# Substitutions in a minibinder against ABO_0214

The target is the MPN domain of the UPF0758 protein ABO_0214 from Alcanivorax borkumensis.

Target sequence: PLDNPDKAGQLLTAQLRGLPFEVFACLFLDNKHRLIAFEKLFQGTIDAAAVYPREVVRRAMEHNAAAVILAHNHPSGVAEPSQSDHAITRRLVEALGLVEVRVLDHLVIGDGGWVSLASRGAV

Starting binder sequence: DDDDEAFDRFKKIARQLNRLFENGEGTVEEIIDIGLAALPVFEDNPELRRLLRQFLRRFAAKHSQ

Folding the sequences together gives this model.
């Protein structure tokens, strides 16, 4: 189970660090927070218009997920979340909540580590 | 943008069904029937019609005994 934030961060860093473009990805989790699936859902410049809540909801329901961890990388290597990252997070929390999927965190992956939006009170 | 409007409609339906359940304003079966009656809203959007069916199956599984 991904019951430790550092486990999710380590996994997502291994998958997303160093990519030359932004990738938005999800860890889909069961009701005990065990990993069901990891998917890279969107790539290219990631802003609020490029992340489609309908598609995230569709994939979460296809996996029958109880929870998700959201993630994306910044090719610059700087993990500081942007206002667009906050907006994307709010939209996804709202949409996934309607279908009873809990967003546990959104991790922004940089070269020196990650930033957890949940630890900043944004999730 | 047609997808954005259709997804907004999906969210409204899901919100309504959740509220009926949370408020005790119907059995799970009655709420499922209301959701199924809403499928024609998505006649021209098969992906969202499928999503609504998935929502209802998941709703039934989570809340039925």
């Amino acid at each position: 189970p991904l019951d430790n934030p550092d486990k999710a961060g380590q996994l997502l860093t291994a998958q997303l660090r160093g990519l030359p473009f932004e990738v938005f990805a999800c860890l889909f989790l069961d009701n005990k927070h065990r990993l069901i699936a990891f998917e890279k859902l969107f790539q290219g410049t990631i802003d609020a218009a490029a992340v489609y809540p309908r598609e995230v909801v569709r994939r979460a329901m296809e996996h029958n997920a109880a929870a998700v961890i959201l993630a994306h990388n910044h090719p610059s290597g700087v993990a500081e979340p942007s206002q667009s990252d906050h907006a994307i997070t709010r939209r996804l929390v709202e949409a996934l909540g309607l279908v009873e999927v809990r967003v546990l965190d959104h991790l922004v992956i940089g070269d020196g580590g990650w930033v957890s939006l949940a630890s900043r009170g944004a999730v | 943008d047609d997808d954005d409007e259709a997804f907004d409609r999906f969210k409204k339906i899901a919100r309504q069904l959740n509220r009926l359940f949370e408020n005790g304003e119907g059995t799970v079966e009655e709420i499922i029937d209301i959701g199924l009656a809403a499928l024609p809203v998505f006649e021209d959007n098969p992906e969202l019609r499928r999503l609504l069916r998935q929502f209802l199956r998941r709703f039934a599984a989570k809340h039925s005994q």

Nothing here is measured in the laboratory; all structures and changes in binding are computed predictions.

## 1. D3S and F7A

Together, D3S and F7A sharply decrease predicted affinity. In the starting binder, Asp3 forms a salt bridge with target Arg54, and Phe7 rests against target Pro53, Arg54, Val57 and Ala95. The design lacks a reliable pose, and either loss could be responsible. The starting binder remains the parent, the best design so far.

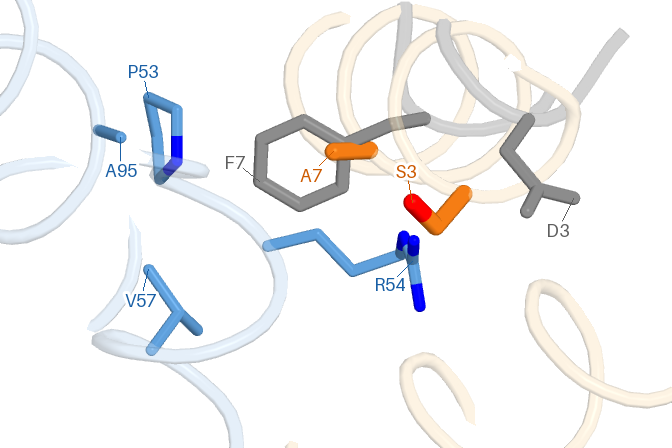
D3S and F7A overlaid on the parent's pose near target Pro53, Arg54, Val57 and Ala95, with old side chains gray, new ones orange and target residues blue. The close-ups each come from a single predicted structure, whose polar contacts are dashed; some don't hold up in repeat predictions, and the text doesn't count them.

## 2. N18H and R58Q

Predicted affinity decreases with N18H and R58Q. Binder His18 preserves the hydrogen bond to the backbone of target Leu98 and adds packing. Binder Gln58 loses the arginine's hydrogen bonds to target Asn64 and the backbones of Ala65 and Val99, making it the likelier cause.

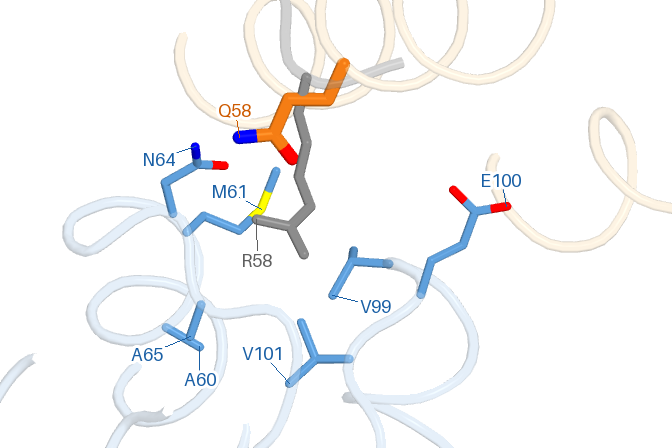
R58Q among target Met61, Asn64, Ala65 and Val99.

## 3. D33A and Q54L

With D33A and Q54L, predicted affinity increases, and this design becomes the parent. Binder position 54 trades a hydrogen bond to target Glu62 for packing against Met61 and Glu62. Leucine's nonpolar fit with methionine probably explains the gain, since binder position 33 makes no lasting target contact, though neither substitution is tested alone.

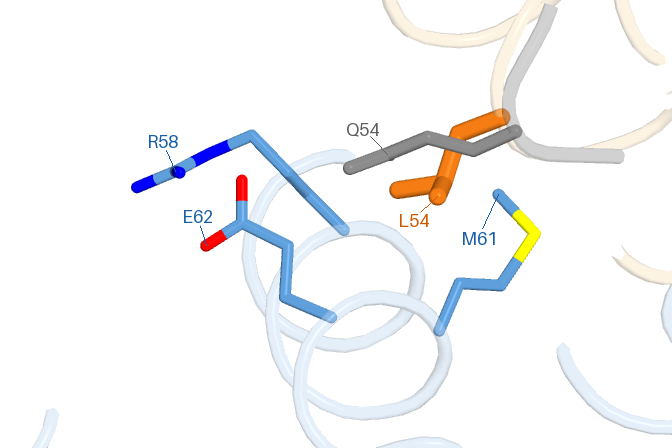
Q54L beside target Arg58, Met61 and Glu62.

## 4. L51T

L51T increases predicted affinity and is carried forward. Binder Leu51 touches target Arg58 and Met61, whereas threonine keeps only Met61. Elsewhere, binder Glu47 now meets target Arg58, binder Phe10 reaches target Val57, and binder Arg58 hydrogen-bonds to the backbone of target Glu100. The smaller side chain may let its neighbours settle closer.

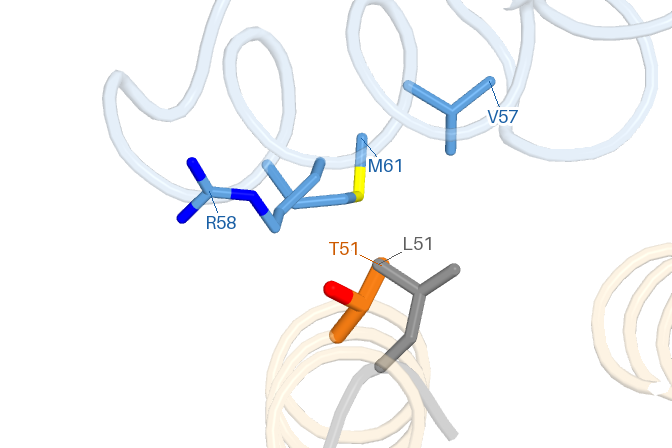
L51T near target Val57, Arg58 and Met61.

## 5. A14T and L54F

A large decrease in predicted affinity follows A14T and L54F. In the parent, Ala14 grazes target Leu98 and Leu54 lies against target Met61 and Glu62. Both replacements add bulk and might crowd the interface, but the pose is too uncertain to tell.

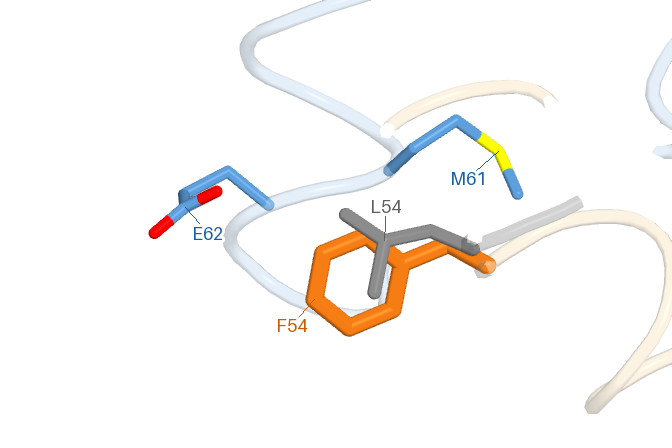
L54F beside target Met61 and Glu62.

## 6. R58F and K62N

R58F and K62N greatly decrease predicted affinity. Binder Phe58 touches target Asn64 but cannot reproduce arginine's hydrogen bonds to that residue and the surrounding loop backbone. Binder Asn62 offers target Glu100 a hydrogen bond in place of a salt bridge. Both remove positive charge near an acidic residue, and both may contribute.

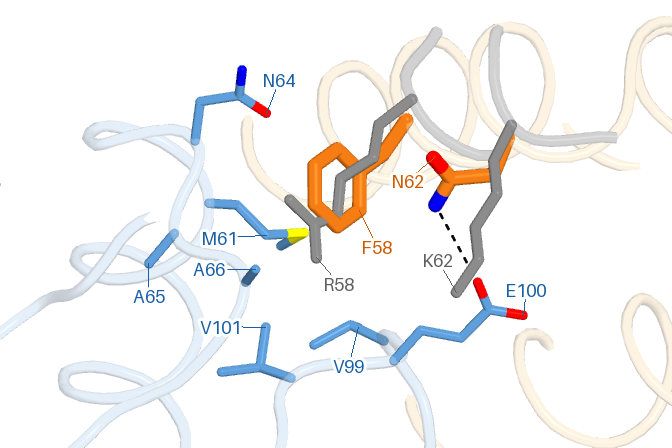
R58F and K62N near target Asn64, Ala65, Val99 and Glu100.

## 7. F7Q

On its own, F7Q decreases predicted affinity steeply. The parent's ring covers target Pro53, Arg54, Val57 and Ala95, and no dependable pose emerges without it. A polar amide is presumably a poor match for this largely nonpolar patch.

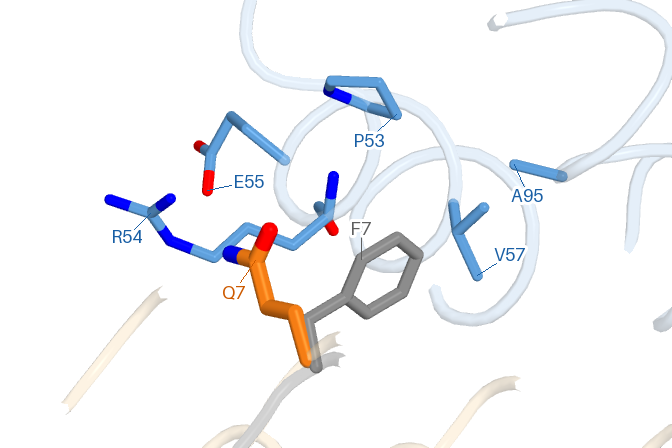
F7Q overlaid on the parent's pose near target Pro53, Arg54, Val57 and Ala95.

## 8. E47K

Predicted affinity falls far below the parent's with E47K. Binder Glu47 lies near the like charge of target Glu55 but also rests against target Arg58. Lysine may relieve one repulsion only to create a costlier one with the arginine, although its placement is uncertain.

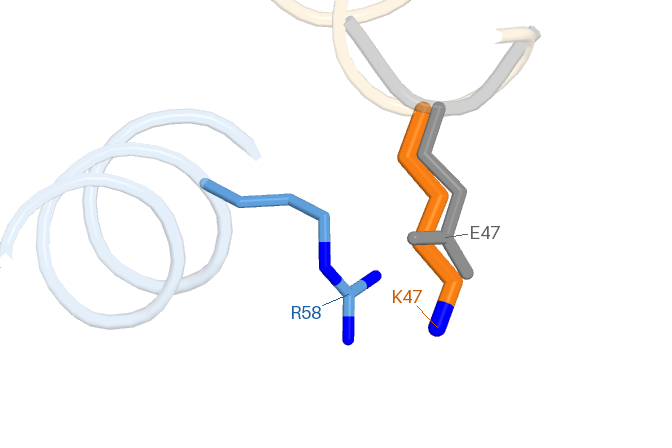
E47K overlaid on the parent's pose beside target Arg58.

## 9. A14N and R58S

Combining A14N with R58S strongly decreases predicted affinity. Serine is too short to span the target loops as binder Arg58 does, while binder Asn14 puts a larger, polar group near target Leu98. Either could explain why no credible pose results.

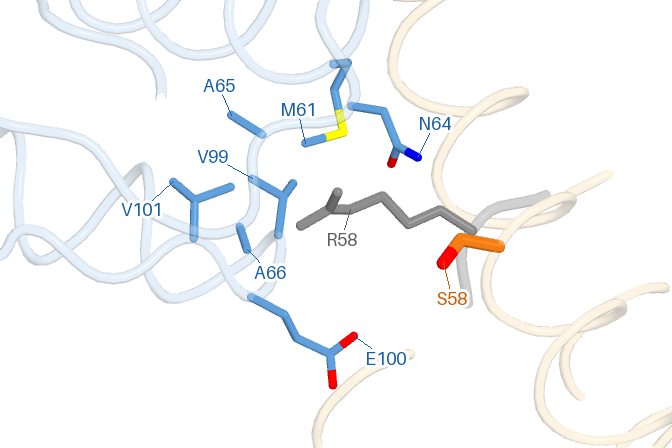
R58S overlaid on the parent's pose near target Asn64, Ala65, Val99 and Glu100.

## 10. F10I and R50W

The design carrying F10I and R50W has much lower predicted affinity. The parent's Phe10 contacts target Val57 and Val99, and its Arg50 pairs with target Glu62. Isoleucine has less reach and tryptophan has no charge, but the new pose is unresolved and their effects cannot be separated.

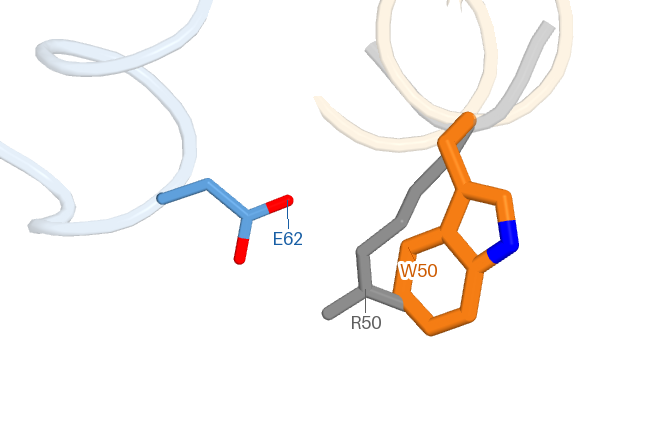
R50W overlaid on the parent's pose beside target Glu62.

## 11. T51I

T51I decreases predicted affinity. Binder Ile51 touches target Arg58 and Met61, as leucine does in the starting binder, while binder Phe10 loses target Val57 and binder Glu47 loses target Arg58. This reverses much of design 4. Since isoleucine and threonine branch alike, threonine's advantage probably lies in its size or polarity.

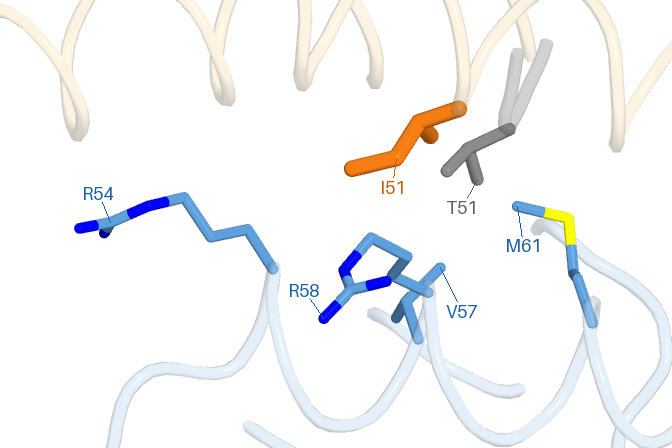
T51I near target Val57, Arg58 and Met61.

## 12. L54Y and F55Y

Predicted affinity drops sharply with L54Y and F55Y. The parent's Leu54 rests on target Met61 and Glu62, and its Phe55 on target Val99. Extra bulk or a buried hydroxyl could disturb this packing, though there is no trustworthy pose to inspect.

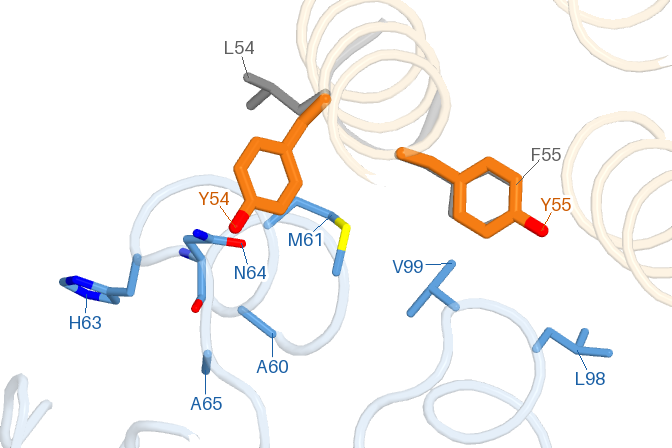
L54Y and F55Y overlaid on the parent's pose near target Met61, Asn64, Leu98 and Val99.

## 13. K11Y

K11Y brings a large decrease in predicted affinity. Binder Tyr11 contacts target Glu94, Ala95 and Leu98, replacing lysine's salt bridge to Glu94 with a hydrogen bond. Binder Arg15 also loses its bridge to that glutamate, and binder Phe7 leaves target Ala95. The bulky ring may gain contacts at its neighbours' expense.

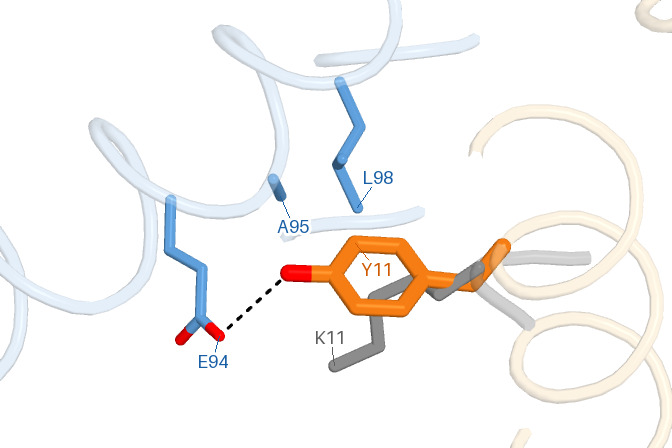
K11Y beside target Glu94, Ala95 and Leu98.

## 14. D4E and K11L

Predicted affinity increases with D4E and K11L, and both pass into the new parent. Binder Glu4 maintains the salt bridge to target Arg54. Binder Leu11 gives up the bridge to target Glu94 and packs against Ala95 and Leu98. As with tyrosine, binder Phe7 loses target Ala95, but here binder Arg15 keeps its salt bridge. Compact nonpolar packing plausibly helps, although D4E may share the credit.

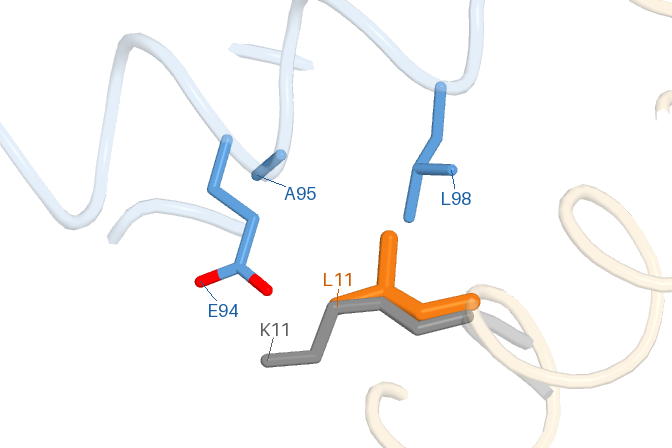
K11L beside target Glu94, Ala95 and Leu98.

## 15. F7D

F7D greatly decreases predicted affinity. Binder Asp7 only brushes target Arg54, abandoning the ring's contacts with target Pro53 and Val57. Binder Asp3, Glu4 and Phe10 lose contacts too. As with glutamine, the site appears to need nonpolar surface, even with a positive charge nearby.

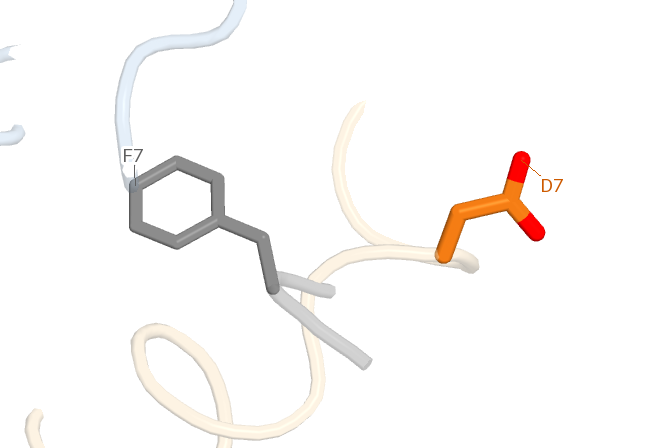
F7D with the parent overlaid on the new pose and no target residue close enough to draw.

## 16. D3E and F10M

With D3E and F10M, predicted affinity decreases steeply. Binder Glu3 keeps the charge but loses the salt bridge to target Arg54. Binder Met10 only skims target Val57, where phenylalanine covers both Val57 and Val99. Polar contacts weaken elsewhere as well, suggesting that at least one position depends on exact shape.

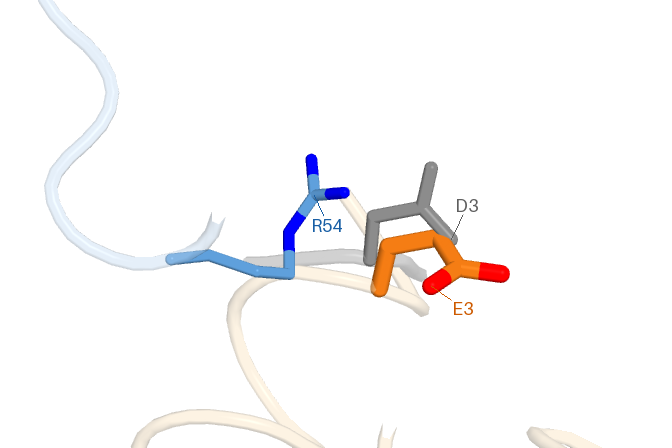
D3E beside target Arg54.

## 17. E4L and E47T

E4L and E47T lower predicted affinity by a wide margin. Binder Leu4 forfeits the salt bridge to target Arg54 and scarcely reaches Arg91, while binder Thr47 still touches target Arg58. Removing two acids beside these arginines is a plausible cause, and binder Phe10, Arg15 and Arg58 also lose contacts.

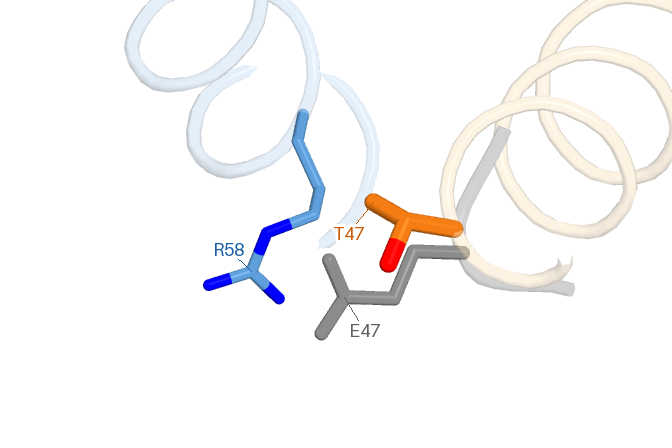
E47T beside target Arg58.

## 18. R50E and L54F

Predicted affinity decreases strongly with R50E and L54F. Binder Glu50 loses arginine's salt bridge to target Glu62 and may be repelled, while binder Arg15 and His63 lose polar contacts. Binder Phe54 retains packing against target Met61 and Glu62, but it also appears in design 5, so it cannot be assumed harmless.

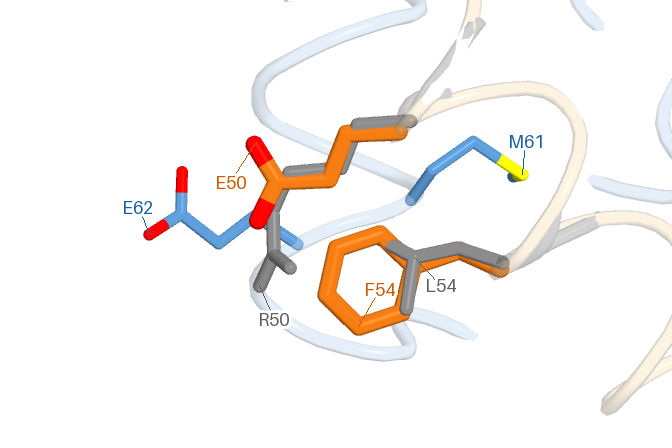
R50E and L54F near target Met61 and Glu62.

## What the predictions favor

Design 14 is the best overall, with predicted affinity far above that of the starting binder and a confidently modelled interface. It carries D4E, K11L, D33A, L51T and Q54L.

Final binder sequence: DDDEEAFDRFLKIARQLNRLFENGEGTVEEIIAIGLAALPVFEDNPELRRTLRLFLRRFAAKHSQ

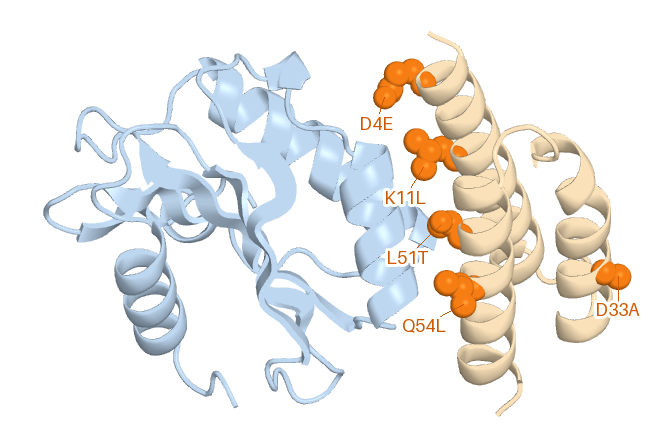
The final complex, with the target pale blue, the binder pale orange and side chains that differ from the start as orange spheres.

The predictions favor a nonpolar centre built from the binder's first and third helices. Binder Phe7, Phe10 and Phe55 cover target Pro53, Val57, Met61 and Val99, with the clearest evidence for Phe7, where both polar replacements tested alone are very costly. Leucine is favored at binder positions 11 and 54, and the smaller threonine over leucine or isoleucine at 51.

Around this centre, the predictions favor complementary charges: acids at binder positions 3, 4 and 47 near target Arg54 and Arg58, and arginines at binder positions 15 and 50 facing target Glu94 and Glu62. Binder Arg58 supplies a long hydrogen-bond donor for the target's loops, while binder Lys62 and His63 meet target Glu100.

The predictions disfavor polar residues at binder position 7, charge reversal at 47 or 50, aromatic rings at 11 or 54, and replacement of binder Arg58. The advice for positions 50, 54 and 58 rests on paired substitutions and is therefore less certain.